The target is an alpha/beta hydrolase from the Terrabacteria group, possibly one domain of a longer protein. The site is a patch made mostly of loops, and the binder is a 67-residue minibinder with three helices. Nothing here was measured: both the structures and the effects on binding are a model's predictions.

Target sequence: MHEHPADRFPWVVVPGIWDSDPEHWQSRWQDDRGPEAVRIAPASWSAPDPDDWDRAISDAVAACARPPVLVAHSLGVLAAARWLTAHDDGRAAGAFLVAPPDPAAPAFPDAARGFGPPVGAVTTPTALVVSEDDPYCSAERASGFASVLGARVFRIGERQHVNVASGVGAWPEGRRLLDGFVRDAVGG

Starting binder: VLRPPTPAQKARLRRLLREAARHGLDPAKVLPDILRHMFGGAIDFSSPEAQRAAERILREVEREAAQ

Predicted structure:
């Protein structure tokens, strides 16, 4: 049917705290891409450390033969934003950041307290995908994160935290968003 | 309607709690956050069976960490 522009790039998959199980859209997308997608390998999924996750993203990016698109969810969004700010040098081709958690929200996991919100603008093309009823982050807070980053905002209606419980399955809508974002903003 | 955790979900919960304990976190304090995040914001681990399964896993991990 339609071309998949994002398939022109390797992907670095950046899950949230506690990793993404096989039913998660990130895992399904990674399976479909095979060797062209690399998942980060931090020292701990349960006790995440910002410096360790920064290193894990760097290692995954270096494993790609070409600058990848980062595909991040939840805590992975905060880790990717931190990484992009620290390494804003073309090493990643783009970033697709889904459902950021708000470090100030009551639901934010205590184990993730070393992570903070985005702190600066980046030149890497970046999308921030916002669910209107995300219990981990208000749409207003997520829009603020996007403003700090200079990210393009995609509001996707009420999809809760865009995890397995949200019922998105392989999330074909999200895949179309990724491809559209890459076509419009990445590679130029 | 929420269901009791599957064997795969219980195995994943056990693994995550063990990992937390290895990194010096208190598994009893981490458990509510894991349940909330993995199974949806208001995860219903409220059935007696699910509560007993989670408690058994927690106590197992706590005993191991005390070694």
């Amino acid at each position: 049917m339609h071309e998949h522009p994002a398939d022109r790039f390797p992907w670095v998959v950046v899950p949230g705290i506690w990793d993404s199980d096989p039913e998660h859209w990130q895992s399904r997308w990674q399976d479909d891409r095979g060797p062209e997608a690399v998942r980060i390998a931090p020292a701990s999924w349960s006790a995440p450390d910002p410096d360790d996750w920064d290193r894990a993203i760097s290692d995954a990016v270096a494993a790609c033969a070409r600058p990848p698109v980062l595909v991040a969810h939840s805590l992975g969004v905060l880790a990717a934003a931190r990484w992009l700010t620290a390494h804003d040098d073309g090493r990643a081709a783009g970033a697709f950041l889904v459902a950021p958690p708000d470090p100030a929200a009551p639901a934010f996991p205590d184990a993730a307290r070393g992570f903070g919100p985005p702190v600066g603008a980046v030149t890497t093309p970046t999308a921030l995908v916002v669910s209107e009823d995300d219990p981990y982050c208000s749409a207003e807070r997520a829009s603020g994160f996007a403003s700090v980053l200079g990210a393009r905002v995609f509001r996707i209606g009420e999809r809760q935290h865009v995890n397995v419980a949200s019922g998105v399955g392989a999330w074909p809508e999200g895949r179309r968003l990724l491809d559209g974002f890459v076509r419009d903003a990445v590679g130029g | 309607v929420l269901r009791p955790p599957t064997p795969a979900q219980k195995a994943r919960l056990r693994r995550l709690l063990r990992e937390a304990a290895r990194h010096g976190l208190d598994p009893a304090k981490v458990l509510p956050d894991i349940l909330r995040h993995m199974f949806g914001g208001a995860i219903d681990f409220s059935s007696p069976e699910a509560q007993r399964a989670a408690e058994r896993i927690l106590r197992e991990v706590e005993r191991e960490a005390a070694q």

At the start, the binder's Leu16, Asp33, Ile34 and His37 gather around target Trp18, while its Arg12 hydrogen-bonds to the backbone there. Binder Glu19, His23 and Leu25 meet the target's Ser44 to Ala47 loop. All substitutions are in the binder, and each mutant is built on and compared with the running best.

H23S+L25N makes predicted binding far worse. In the starting design, His23 on helix 1 rests against target Ser44 and Ala47, and Leu25 in the following loop also covers Ala47. The mutant cannot be placed reliably, perhaps because smaller polar side chains leave that patch uncovered.

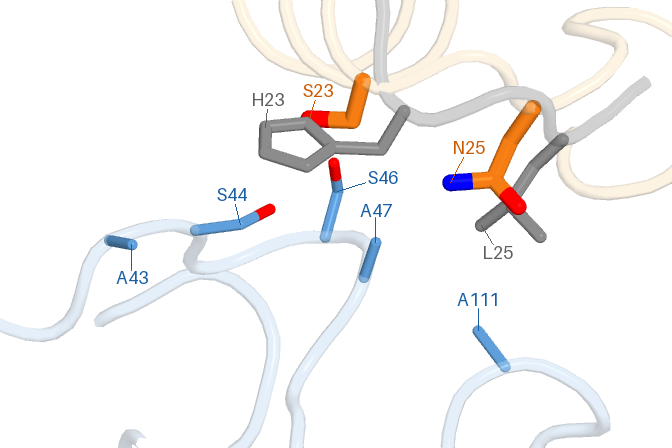
H23S+L25N near target Ser44 and Ala47, with old side chains gray, new ones orange and target residues blue. In every panel, a dashed line is a polar contact in that particular model; the text goes by what most predictions agree on, which may be fewer bonds.

Under E19T+D33Q+R36W, modelled binding is much worse. Glu19 on helix 1 hydrogen-bonds to target Ser44 and Ser46 and the backbone of Trp45 and Ser46, a network threonine is probably too short to reach. On helix 2, Asp33 lies against target Trp18 and Pro109, while Arg36 only grazes the target. No dependable complex emerges, and the blame cannot be divided.

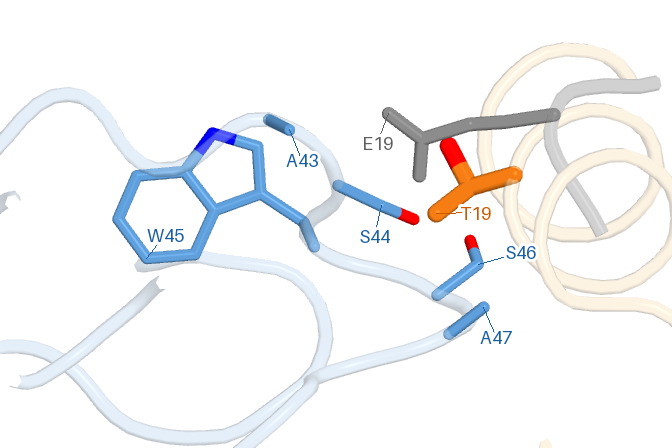
E19T, laid onto the earlier design's pose, beside target Ser44, Trp45 and Ser46.

Mutant H23Y+G41E+A42G is predicted to be strongly affinity-enhancing and becomes the running best. Tyr23 keeps histidine's contacts with target Ser44 and Ala47, using a larger ring. On helix 2, Glu41 hydrogen-bonds to the backbone of target Asp21 despite their like charges, where glycine had no steady contact. Loop residue Gly42 now brushes target Val164 and Ala165, and the unchanged binder Gly40 gains backbone hydrogen bonds to both, although Arg12 stops leaning on target Asp21. Flexibility at 42 may allow that backbone pairing, but no substitution is tested alone.

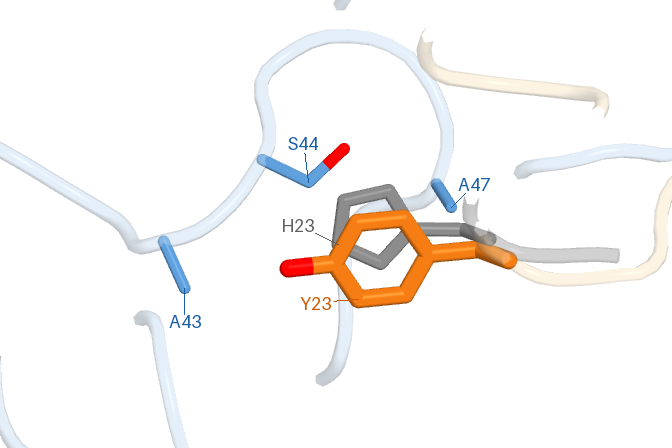
H23Y beside target Ala43, Ser44 and Ala47.

With A20R+I43L, the binder is expected to hold on far less tightly. Ala20 on helix 1 just reaches target Ser46, and loop residue Ile43 just reaches target Asp21. Such light contacts explain little, though arginine may be too bulky at 20. The mutant has no trustworthy placement to check this against.

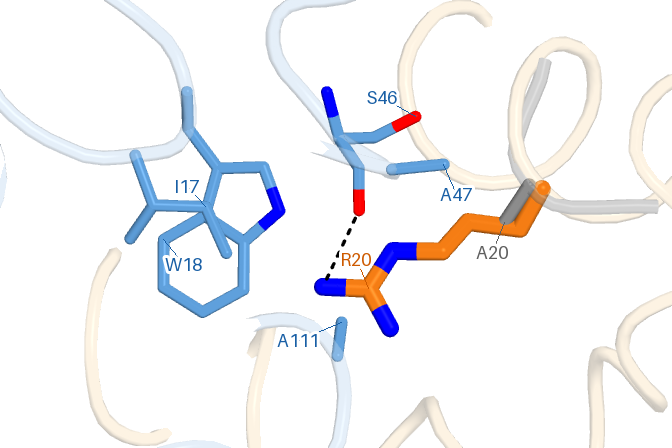
A20R near target Trp18, Ser46 and Ala47.

Due to E19L+G40Q, the computed interaction is badly undermined, and the binder's position becomes uncertain. Leucine cannot make Glu19's side-chain hydrogen bonds to the target's serine loop. Glutamine at 40 adds bulk where the binder's backbone meets target Val164 and Ala165. Either change could be enough.

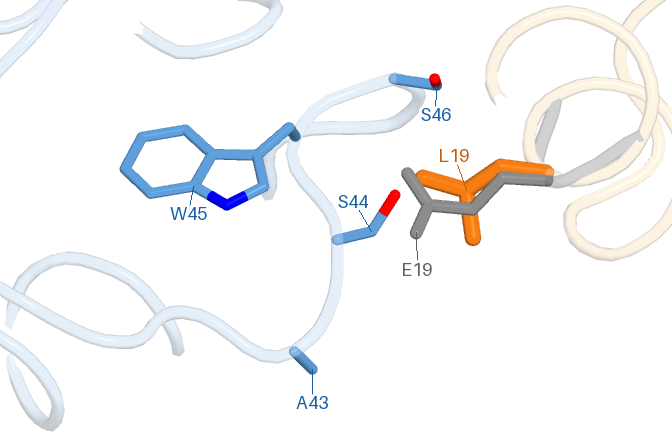
E19L, laid onto the earlier design's pose, facing target Ser44, Trp45 and Ser46.

L2I+E19Q makes the binder far worse in the prediction, with no settled binding mode. Loop residue Leu2 has no steady target contact, so suspicion falls on position 19. Glutamine keeps glutamate's length but loses its charge and swaps an acceptor oxygen for a donor group, which may suit the target's serine hydroxyls and backbone amides poorly.

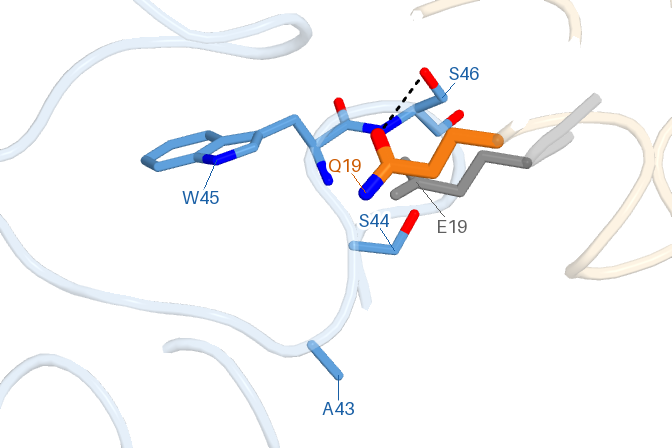
E19Q facing target Ser44, Trp45 and Ser46.

Under E19P+Y23E, predicted binding is again much worse, and no reliable complex forms. Proline removes the carboxylate at 19 and probably distorts helix 1. Glutamate at 23 puts a charge where an aromatic ring covered target Ser44 and Ala47.

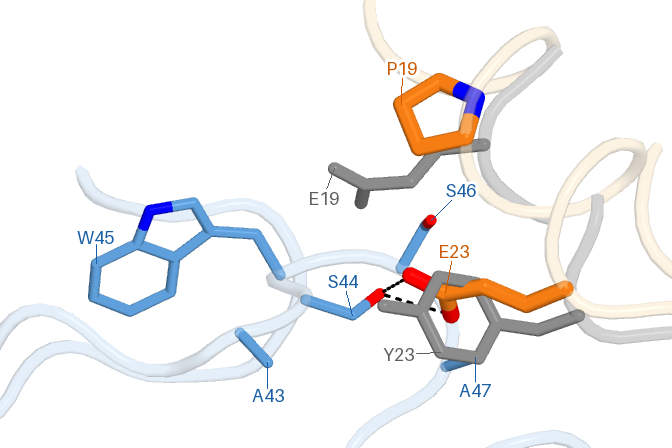
E19P+Y23E along the target loop from Ala43 to Ala47.

Mutant D33M+H37I is computed to be sharply affinity-lowering. Both original helix 2 residues touch target Trp18; Asp33 also meets target Pro109, and His37 in the running best hydrogen-bonds to the backbone of target Asp19. The mutant fails to dock convincingly, suggesting that this side of the tryptophan needs more than hydrophobic surface.

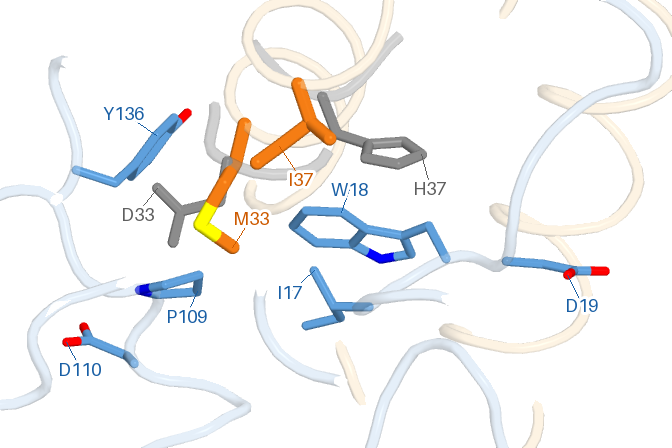
D33M+H37I around target Trp18, Asp19 and Pro109.

With R3W+L25E+E41R, the modelled binder appears to bind much less tightly. Trp3, in the opening loop, loses arginine's salt bridge to target Glu23. Glu25 trades leucine's contact with target Ala47 for one with Ala111 and a salt bridge to Arg113, but sits near the target's negative Asp110. Arg41 leaves target Asp21 and hydrogen-bonds to Gln160 instead. Binder Gly40 loses its backbone bonds to target Val164 and Ala165, which binder Val1 now touches. The new contacts apparently do not repay the lost ones.

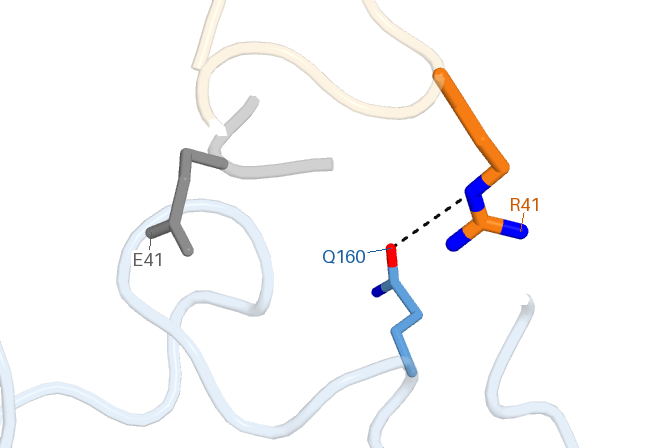
E41R near target Gln160, with the old binder laid onto the new pose.

Due to R12E+L25K, the predicted interaction is severely weakened, leaving no credible arrangement. Arg12 on helix 1 bonds to the backbone of target Trp18 and forms a salt bridge with Asp21, which glutamate would likely repel. Lys25 also brings a charge to the nonpolar contact with target Ala47.

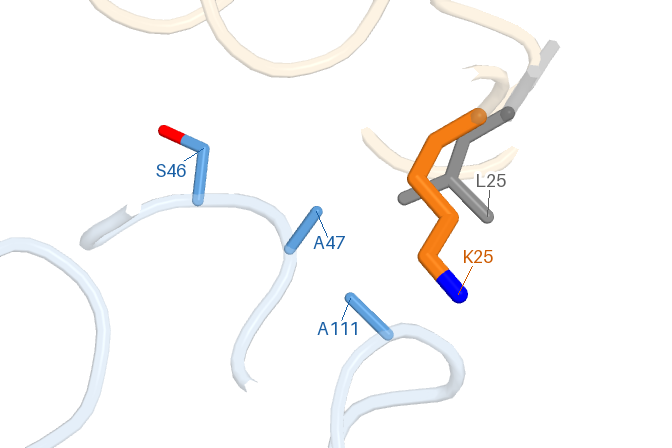
L25K near target Ser46, Ala47 and Ala111.

Y23M+H37L makes computed binding far worse. It removes the ring against target Ser44 and Ala47, along with the imidazole that touches target Trp18 and bonds to Asp19's backbone. Flexible nonpolar chains may be poor stand-ins for these flat, polar rings, though the mutant's own contacts are too uncertain to read.

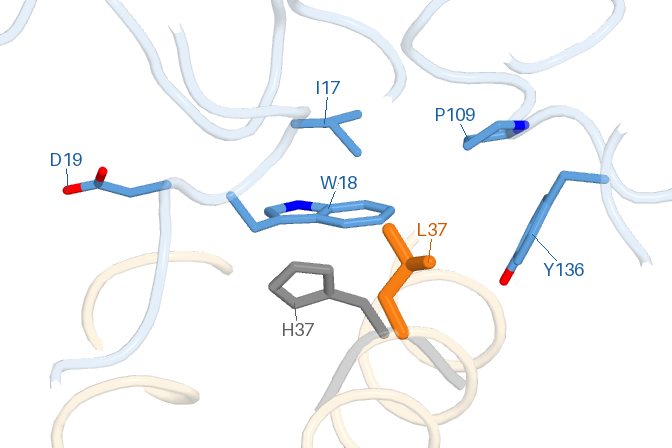
H37L near target Trp18, Asp19 and Tyr136.

Under Y23L+I34K, expected binding is much worse, with no well-defined complex. Ile34 on helix 2 lies against target Trp18, so lysine probably brings a charge into a hydrophobic cluster. Losing the tyrosine ring over target Ser44 and Ala47 may add to the cost.

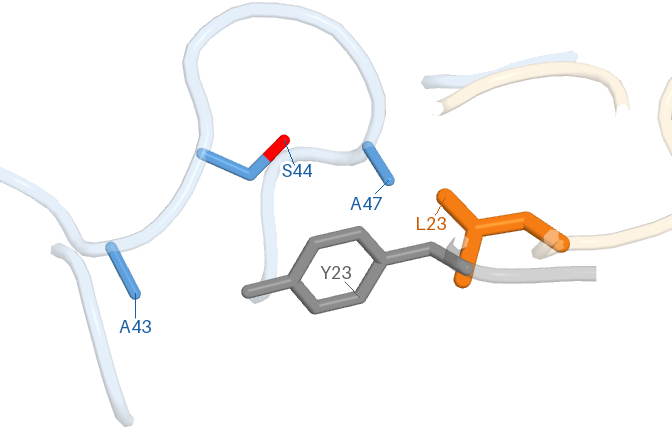
Y23L, laid onto the earlier design's pose, beside target Ser44 and Ala47.

Mutant M38F+R59A is predicted to be affinity-enhancing and becomes the running best. Neither position 38 on helix 2 nor position 59 on helix 3 has steady target contact before or after, so the contacts do not explain the gain. Phenylalanine might firm up the binder's own packing, and alanine favors helices, but both ideas are conjecture.

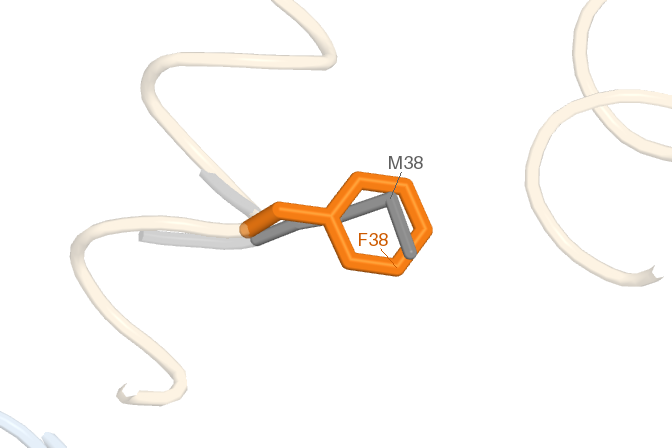
M38F, with no target residue close enough to draw.

With R56E+Q67R, the modelled binder appears to bind about as tightly, and the running best stays. Position 56 on helix 3 and position 67 at the C-terminus make no lasting target contact in either form, which may be why the charge changes are tolerated.

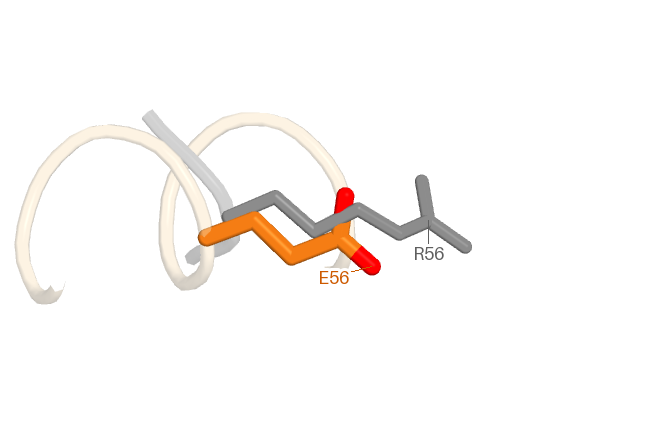
R56E, with no target residue near enough to show.

Due to R12H+Y23I+R36I, the computed interaction is greatly undermined. His12 keeps the bond to target Trp18's backbone and touches Asp19 and Asp21, but the salt bridge is gone. Ile23 only skims target Ala43 and Ser44, and Ile36 loses arginine's faint contacts. Binder Leu16, Leu25 and Asp33 lose their links to target Ser46, Ala47 and Pro109 respectively, while new contacts appear at target Pro22 and Asn163. The binder seems to shift into a poorer fit.

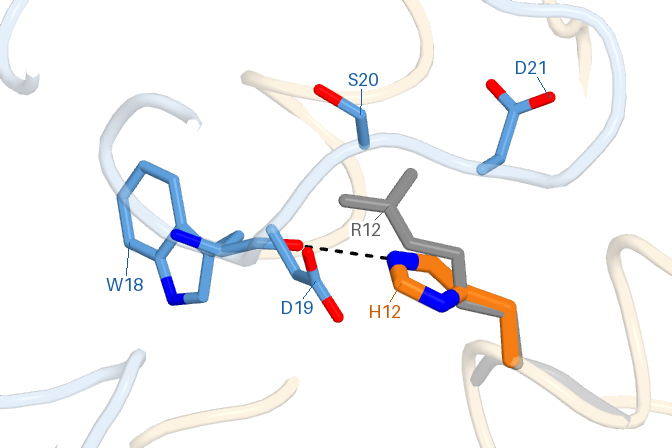
R12H near target Trp18, Asp19 and Asp21, with the old binder laid onto the new pose.

Q9N+Q67R makes predicted binding far worse. Neither position holds the target before or after, yet binder Gly40 loses its bond to target Val164 and Glu41 no longer rests on target Asp21. Since Q67R was tolerated alongside R56E, asparagine's weaker helix preference in helix 1 is a possible indirect cause.

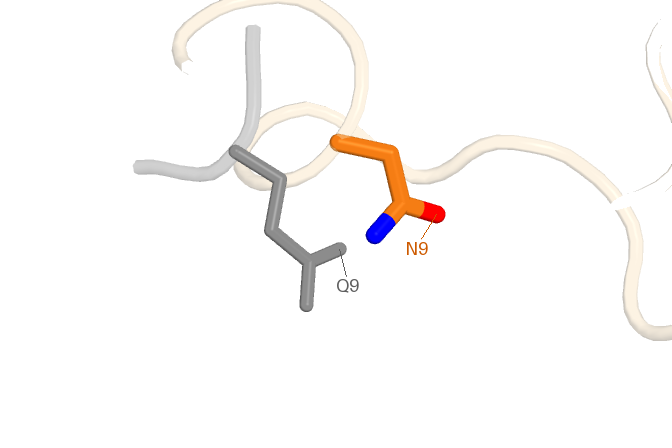
Q9N, with no target residue within drawing range.

Under R3Q+L16D+D33K, modelled binding is much worse, and the binder finds no convincing seat. Arg3 only brushes target Glu23 in the running best, but Leu16 on helix 1 presses against target Trp18, where aspartate would probably bury a charge. Lysine is also unlikely to reproduce Asp33's hydrogen bond to the backbone of target Asp110.

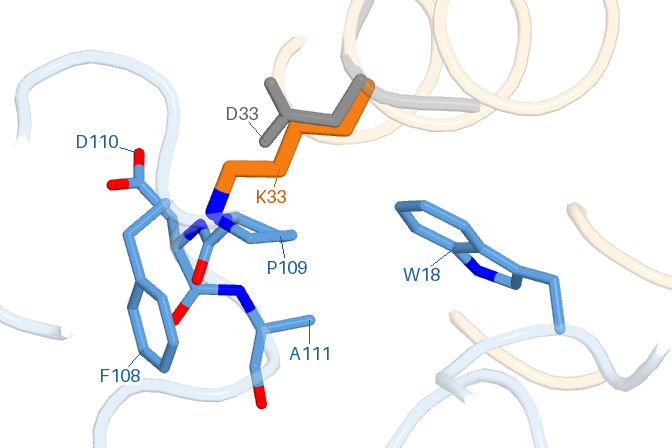
D33K, laid onto the earlier design's pose, near target Trp18, Pro109 and Asp110.

The overall best design carries H23Y+M38F+G41E+A42G+R59A. It is predicted to bind far better than the start, with a confidently modelled interface.

Final binder: VLRPPTPAQKARLRRLLREAARYGLDPAKVLPDILRHFFGEGIDFSSPEAQRAAERILAEVEREAAQ

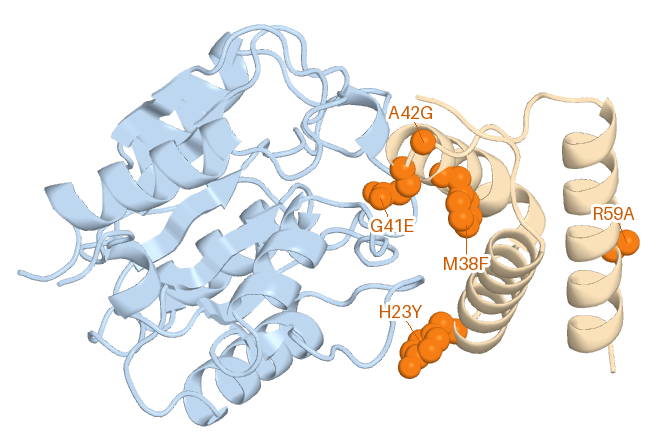
The final complex, with the target pale blue, the binder pale orange and side chains that differ from the start as orange spheres.

The predictions favor a binder that surrounds target Trp18 with hydrophobic Leu16 and Ile34, flanked by polar Asp33 and His37, while Arg12 pairs with target Asp21. Along the target's Ser44 to Ala47 loop, they favor glutamate at binder position 19, an aromatic ring such as tyrosine at 23 and nonpolar leucine at 25. Near target Val164 and Ala165, they favor the binder's Gly40, Glu41 and Gly42 stretch, where Gly40 pairs backbone to backbone. Phe38 and Ala59 help as a pair without steady target contact.

Because every mutant combines substitutions, the warnings about single positions are inferences. The predictions argue against replacing the binder's Glu19 (even with glutamine) or Arg12, putting charges at 16, 25 or 34, removing the rings at 23 or 37, and adding bulk at 20 or 40.